Scientist: A binder at this site has to cover a greasy helix face, accommodate the charged side chains beside it, and meet a strand whose backbone needs hydrogen-bond partners. The target is 4a-hydroxytetrahydrobiopterin dehydratase from Harpellales, and the binder is a nanobody, numbered sequentially rather than by an antibody scheme.

Target: MLRNFTTCKKLIMSRNISEFDYKTEIAALVKNGWSVSEGQKELKTEFKFKDHPEAIRFVVEVGTIAEKMGHYPEWSNIYNTVWVKFKSDQPGGVGSSDIKLAQKMQSIAQFKN

Starting nanobody: QVQLVESGGGSVQAGGSLRLSCAASGVTSSILYMGWFRQAPGKQREFVAAISRSGDSTYYADSVKGRFTITRDNAKNTMYLQMDSLKPEDTAVYYCNAIVTYDSGSLRFYWGQGTQVTVSS

Backbone model:
Amino acid sequence: MLRNFTTCKKLIMSRNISEFDYKTEIAALVKNGWSVSEGQKELKTEFKFKDHPEAIRFVVEVGTIAEKMGHYPEWSNIYNTVWVKFKSDQPGGVGSSDIKLAQKMQSIAQFKN
Amino acid sequence: QVQLVESGGGSVQAGGSLRLSCAASGVTSSILYMGWFRQAPGKQREFVAAISRSGDSTYYADSVKGRFTITRDNAKNTMYLQMDSLKPEDTAVYYCNAIVTYDSGSLRFYWGQGTQVTVSS
Repeated sequence: MLRNFTTCKKLIMSRNISEFDYKTEIAALVKNGWSVSEGQKELKTEFKFKDHPEAIRFVVEVGTIAEKMGHYPEWSNIYNTVWVKFKSDQPGGVGSSDIKLAQKMQSIAQFKN
Repeated sequence: QVQLVESGGGSVQAGGSLRLSCAASGVTSSILYMGWFRQAPGKQREFVAAISRSGDSTYYADSVKGRFTITRDNAKNTMYLQMDSLKPEDTAVYYCNAIVTYDSGSLRFYWGQGTQVTVSS
């Protein structure tokens, strides 16, 4: 296993860049209502929309991005609510694709209408 | 578990019309929505239109409102996209999409292989 999980080469930091980037990104998601499990094995949230049409518009937009990335969340929709979950059994928890898609979902939900 | 087959693509002059079809097979009772996306060369795949299982709810991208009409025939498990007043910027590969819901509302996306639409000036 490589020991480079918090290092940021351009800033001469001794931390593994992967861990440092993910901690900052996950902290921002938590500020926006995401919950994170011990060891960052799981990220979850729910998005509530005005009505079912708006929830579906969100799902369609995210699905287009997810298909391009080749990476889908574990997600569900009932009426105006979309539940989202990302899971990983890897030692560092959720990976870069999980984080990138989670950030995109949050951005899309935040700036709708 | 859901297979989608598009048809009806082709070449047409600007101002013309085409009708796309998408036949669904497999576990079609699980389909929540069906829709069309398109992808022009060098561009990202973009949403075009969607229709609910009942047919009561339809959604259109702003760029196609008033020109495209989505309908479905549940007896045939087939969705249609009537495309009128076609413009060169409508040129793309059109993909049929199904949003499928399973137990507890879990979502899955299924895609067809696409059908080419070419609109010449």

Colleague: Every structure and binding outcome here is computed, not measured.

Scientist: Is the I99K variant predicted to bind more strongly than the starting design, or more weakly?

Colleague: Far more weakly. Ile99, in the binder's CDR3, only grazes target Val59 and Val60, yet with lysine no reliable pose emerges. It may help shape the loop beside that hydrophobic patch, where a charge would be poorly accommodated.

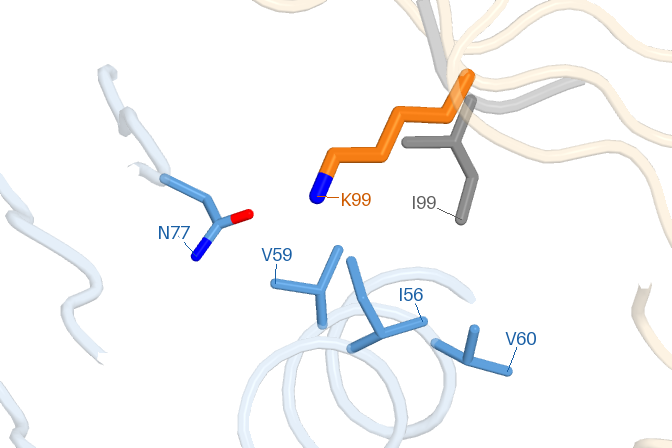
I99K laid onto the earlier pose near target Ile56, Val59, Val60 and Asn77, with the old side chain gray, the new one orange and target residues blue. Each close-up shows one of several predicted models, with close polar atoms joined by dashes; the text counts only contacts that most of the models share.

Scientist: Should I expect L32P to boost binding?

Colleague: No, expect a decline. Leu32, in CDR1, brushes target Ile56, and proline leaves the docking uncertain. It removes a backbone NH and restricts the chain, which might distort the loop.

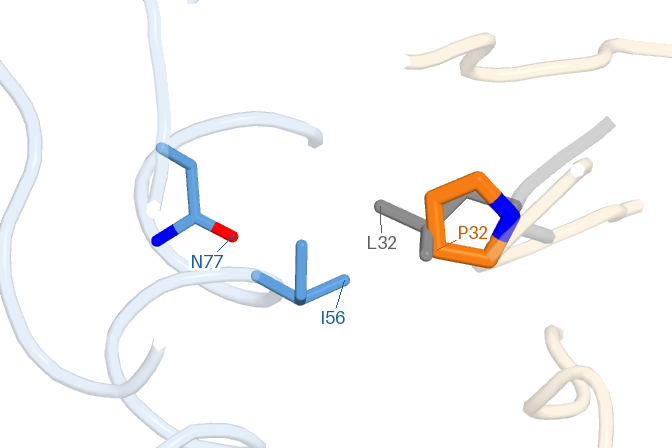
L32P with target Ile56 and Asn77.

Scientist: Quick sanity check on Y59M: gain, loss, or wash?

Colleague: A predicted gain, so this becomes the running best. In CDR2, Tyr59 rests on target Pro53, whereas methionine lies against target Arg57. A flexible, nonpolar chain plausibly fits along arginine's hydrocarbon stem better than a rigid ring does.

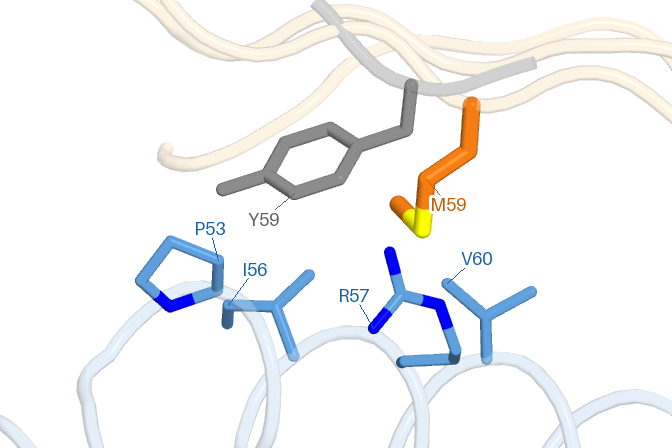
Y59M with target Pro53, Ile56, Arg57 and Val60.

Scientist: Is L32F likely to make the binder stickier?

Colleague: No, likely less sticky. In the running best, Leu32 sits against target His52 and Ile56, while phenylalanine only skims His52. The binder's Met59 picks up Ile56, but that apparently fails to compensate. Extra hydrophobic bulk alone does not seem to help.

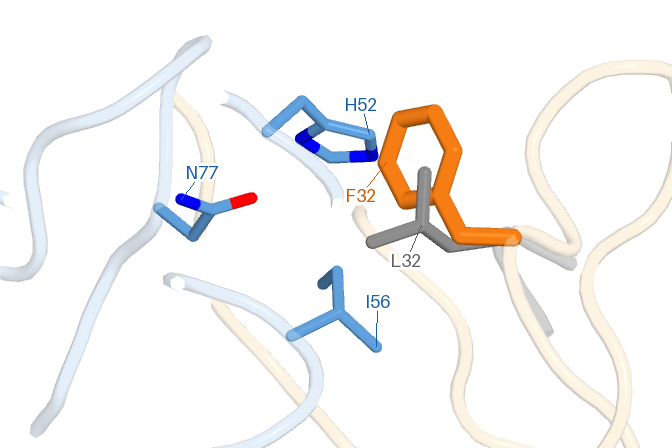
L32F with target His52, Ile56 and Asn77.

Scientist: Does the G105T variant enhance predicted binding?

Colleague: No, it reduces it sharply. Gly105, in CDR3, makes a backbone-to-backbone hydrogen bond with Asn77 on the target strand, and threonine yields no convincing complex. That bond may depend on a close approach or backbone angles that come easily only to glycine.

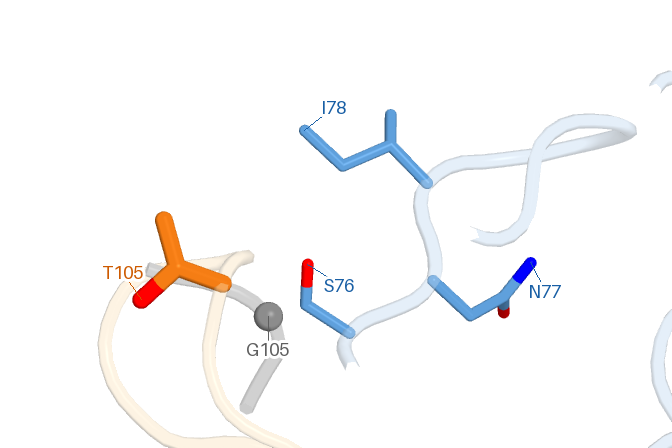
G105T with target Ser76, Asn77 and Ile78.

Scientist: Does L107G make this a weaker binder in the model?

Colleague: Yes, much weaker. Leu107, also in CDR3, nestles against target Val59, Trp75, Ser76 and Asn77, and its backbone hydrogen-bonds to that of Trp75. Glycine gives no dependable pose, probably because it strips out the packing and loosens the backbone.

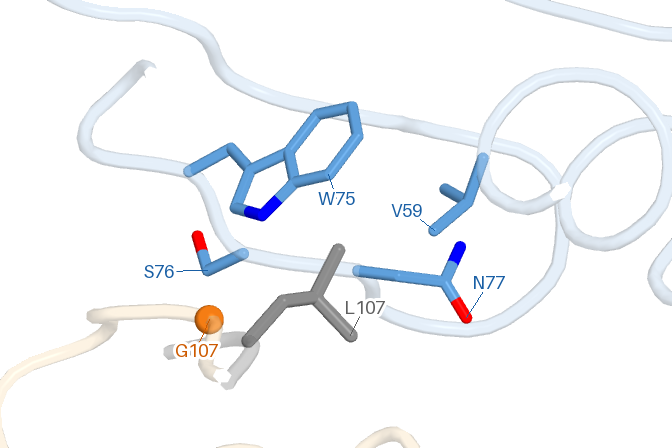
L107G with target Val59, Trp75, Ser76 and Asn77.

Scientist: Which better describes the L107V variant: stronger than the running best, or weaker?

Colleague: Far weaker, by prediction, with no settled pose. Valine is hydrophobic but shorter and branched next to the backbone, so it may not reach where leucine does, between target Val59 and Trp75.

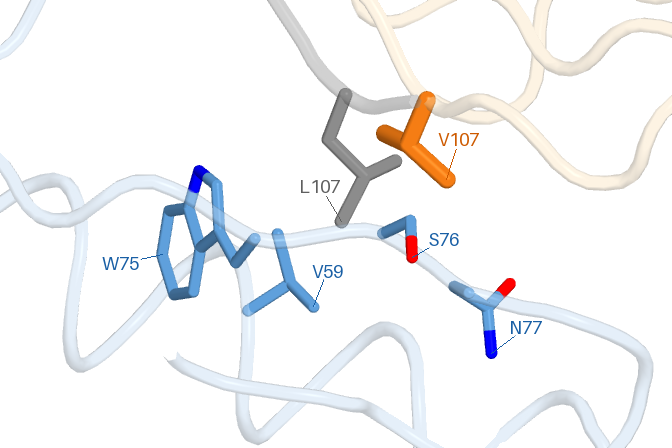
L107V with target Val59, Trp75, Ser76 and Asn77.

Scientist: Should I expect a boost from L107F?

Colleague: No, expect a steep decline. Leucine's packing and backbone bond give way to an uncertain placement. With smaller and larger side chains both faring badly, I infer that this spot selects for shape.

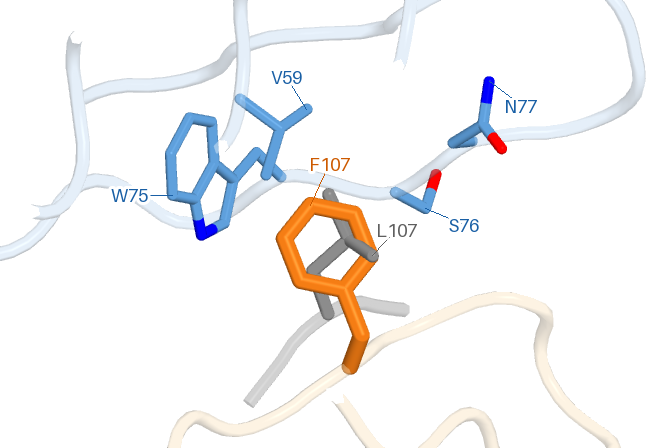
L107F with target Val59, Trp75, Ser76 and Asn77.

Scientist: And S106R: gain, loss, or wash?

Colleague: A computed gain, and it joins Y59M in the running best. Serine and arginine at this CDR3 position both make only glancing contact with target Trp75 and Ser76, so the contacts do not explain the improvement.

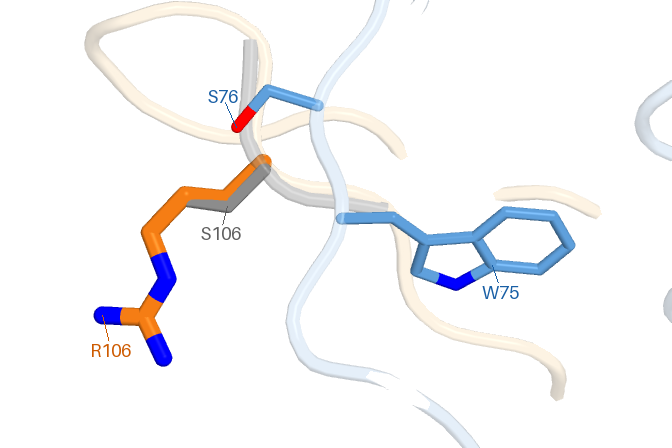
S106R with target Trp75 and Ser76.

Scientist: Is L32V likely to make it stickier toward the target?

Colleague: No, likely less so. Leu32 now lightly touches target His52, Ile56 and Asn77, while valine keeps no consistent contact. It is probably too short to bridge the gap.

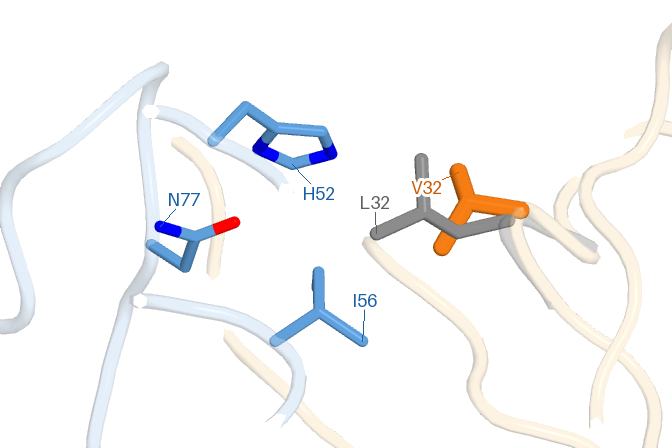
L32V with target His52, Ile56 and Asn77.

Scientist: Does the reversion M59Y enhance modelled binding?

Colleague: No, it reduces it, so methionine stays. Met59 lies against target Ile56 and Arg57, and tyrosine trades both for Pro53. The binder's Tyr33 gains a hydrogen bond to target His52, but that seemingly does not repay the lost packing.

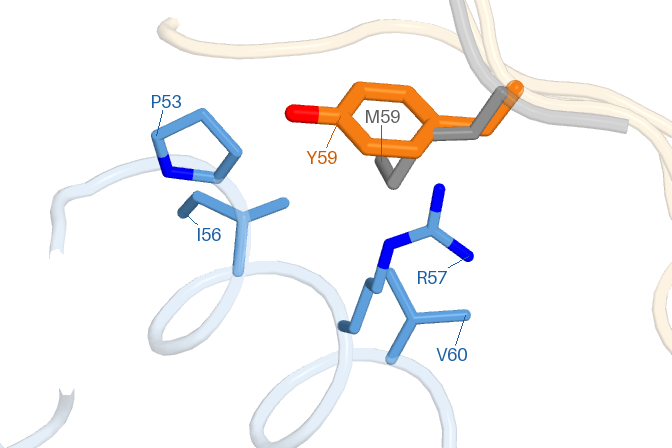
M59Y with target Pro53, Ile56, Arg57 and Val60.

Scientist: Does G105W weaken the predicted binding?

Colleague: Yes, greatly. Where glycine bonds to the backbone of target Asn77, tryptophan produces no trustworthy pose. An indole is presumably hard to fit where the two chains meet so closely.

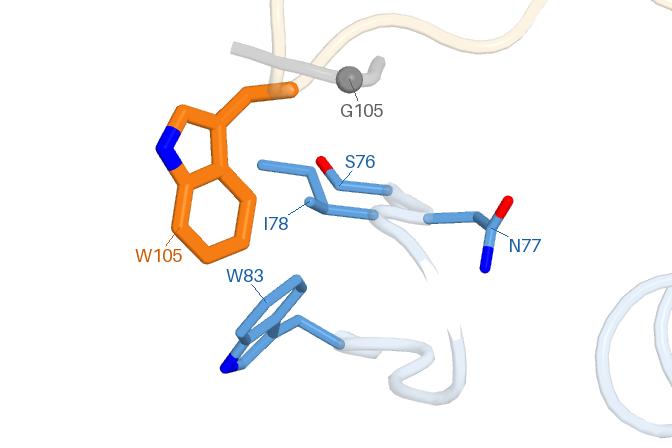
G105W laid onto the earlier pose, with target Ser76, Asn77, Ile78 and Trp83.

Scientist: Is the G105L variant a stronger binder than the running best, or a weaker one?

Colleague: A much weaker one, as modelled. Leucine finds target Ile78, but the backbone bond to Asn77 disappears. The new hydrophobic contact looks a poor exchange for pairing with the strand.

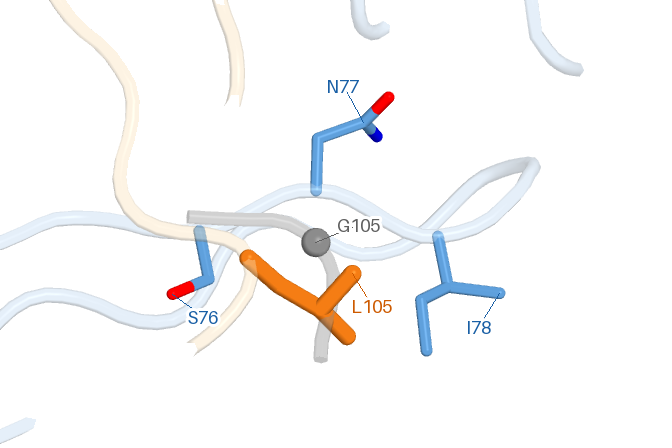
G105L with target Ser76, Asn77 and Ile78.

Scientist: Should I expect L32Y to boost binding?

Colleague: Yes, a boost is likely, and the edit is carried forward. Leucine's faint contacts become packing on target Ile56 and Asn77, plus a hydrogen bond to Asn77. The binder's Tyr33 also bonds to target His52. Since phenylalanine fares worse than leucine, albeit in an earlier background, the hydroxyl probably matters, perhaps by anchoring the ring to the asparagine.

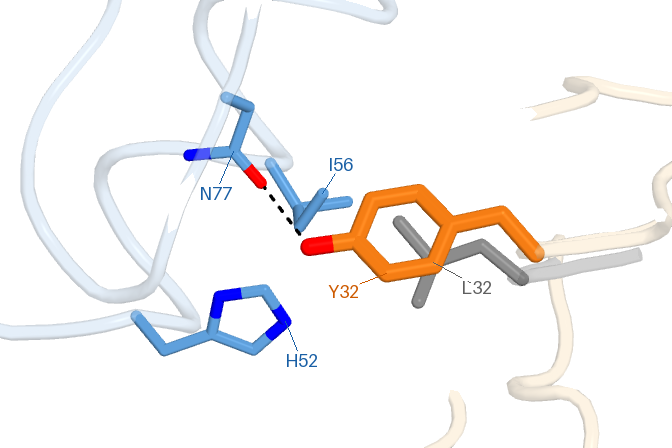
L32Y with target His52, Ile56 and Asn77.

Scientist: Quick check on G105Q: gain, loss, or wash?

Colleague: A predicted loss, though milder than for the other replacements here. Glutamine leans on target Ile78 and gives up the Asn77 backbone bond, while the binder's Leu107 loses its packing on Asn77. A new backbone hydrogen bond from binder Tyr60 to target Arg57 is apparently not enough. Polar or nonpolar, a side chain here seems to disturb the strand pairing.

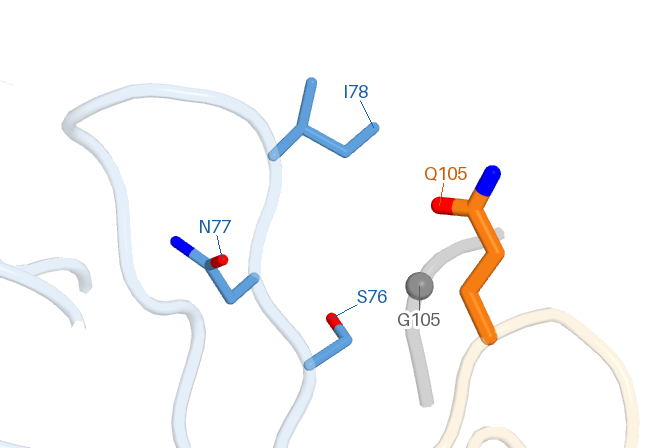
G105Q with target Ser76, Asn77 and Ile78.

Scientist: Is L107T likely to make the binder stickier?

Colleague: No, likely far less sticky, and no credible pose remains. Threonine shares valine's short, branched shape and would bring a hydroxyl toward target Val59 and Trp75, where leucine offers a nonpolar fit.

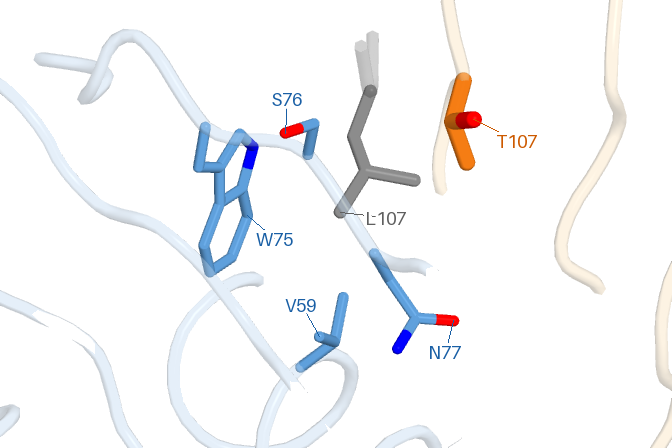
L107T with target Val59, Trp75, Ser76 and Asn77.

Scientist: Does the I99A variant enhance predicted binding?

Colleague: No, it reduces it severely. Isoleucine's slight contact with target Val59 and Val60 gives way to an unresolved pose. Alanine adds no charge, so charge alone cannot explain this position's sensitivity. Isoleucine's bulk may support CDR3, though the target contacts cannot establish that.

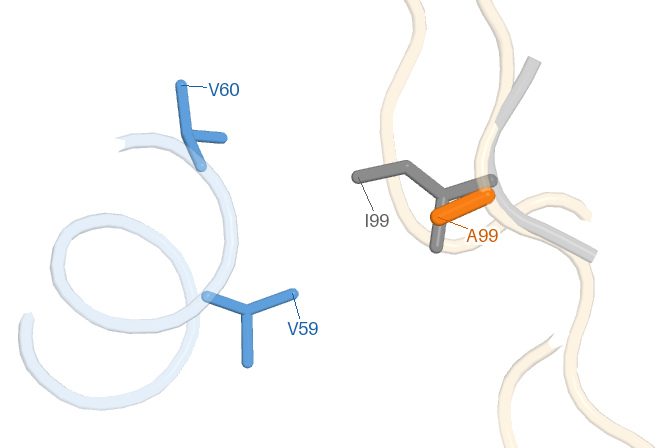
I99A with target Val59 and Val60.

Scientist: Which design comes out best overall?

Colleague: The one combining Y59M, S106R and L32Y. It is predicted to bind far better than the start, with a confidently modelled interface.

Final nanobody: QVQLVESGGGSVQAGGSLRLSCAASGVTSSIYYMGWFRQAPGKQREFVAAISRSGDSTMYADSVKGRFTITRDNAKNTMYLQMDSLKPEDTAVYYCNAIVTYDSGRLRFYWGQGTQVTVSS

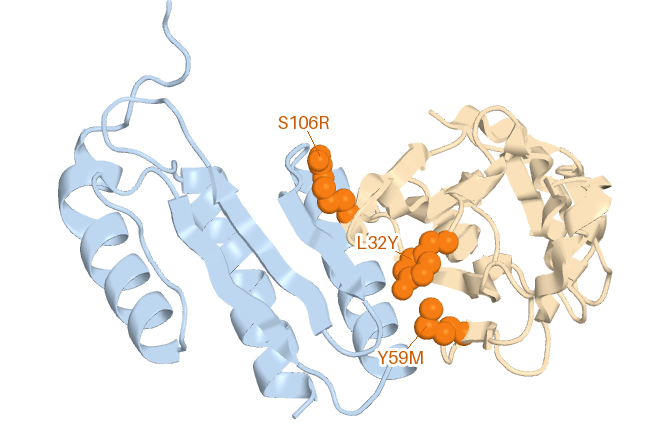
The whole final complex, with the target pale blue, the binder pale orange and side chains that differ from the start as orange spheres.

Scientist: So what does this target want from a binder?

Colleague: The predictions favor a CDR3 that pairs with the target strand: glycine at 105 bonding to Asn77, and leucine at 107 bonding to Trp75 while packing against Val59. They also favor isoleucine at 99, despite its sparse contacts, and arginine at 106, for reasons that remain unclear.

Along the helix, they favor flexible methionine at 59 against target Ile56 and Arg57, and tyrosine at 32, which both covers Ile56 and hydrogen-bonds to Asn77. The binder's other aromatics, untested by edits, complete the interface: Tyr33 meets target His52 and Ile56, Phe37 and Phe47 cover Val60, Phe109 contacts Val59, Gly63, Tyr72 and Trp75, and Trp111 hydrogen-bonds to Glu67 and Tyr72.

On these predictions, avoid adding a side chain at 105, resizing Leu107, shrinking or charging Ile99, restoring tyrosine at 59, or putting proline, valine or phenylalanine at 32.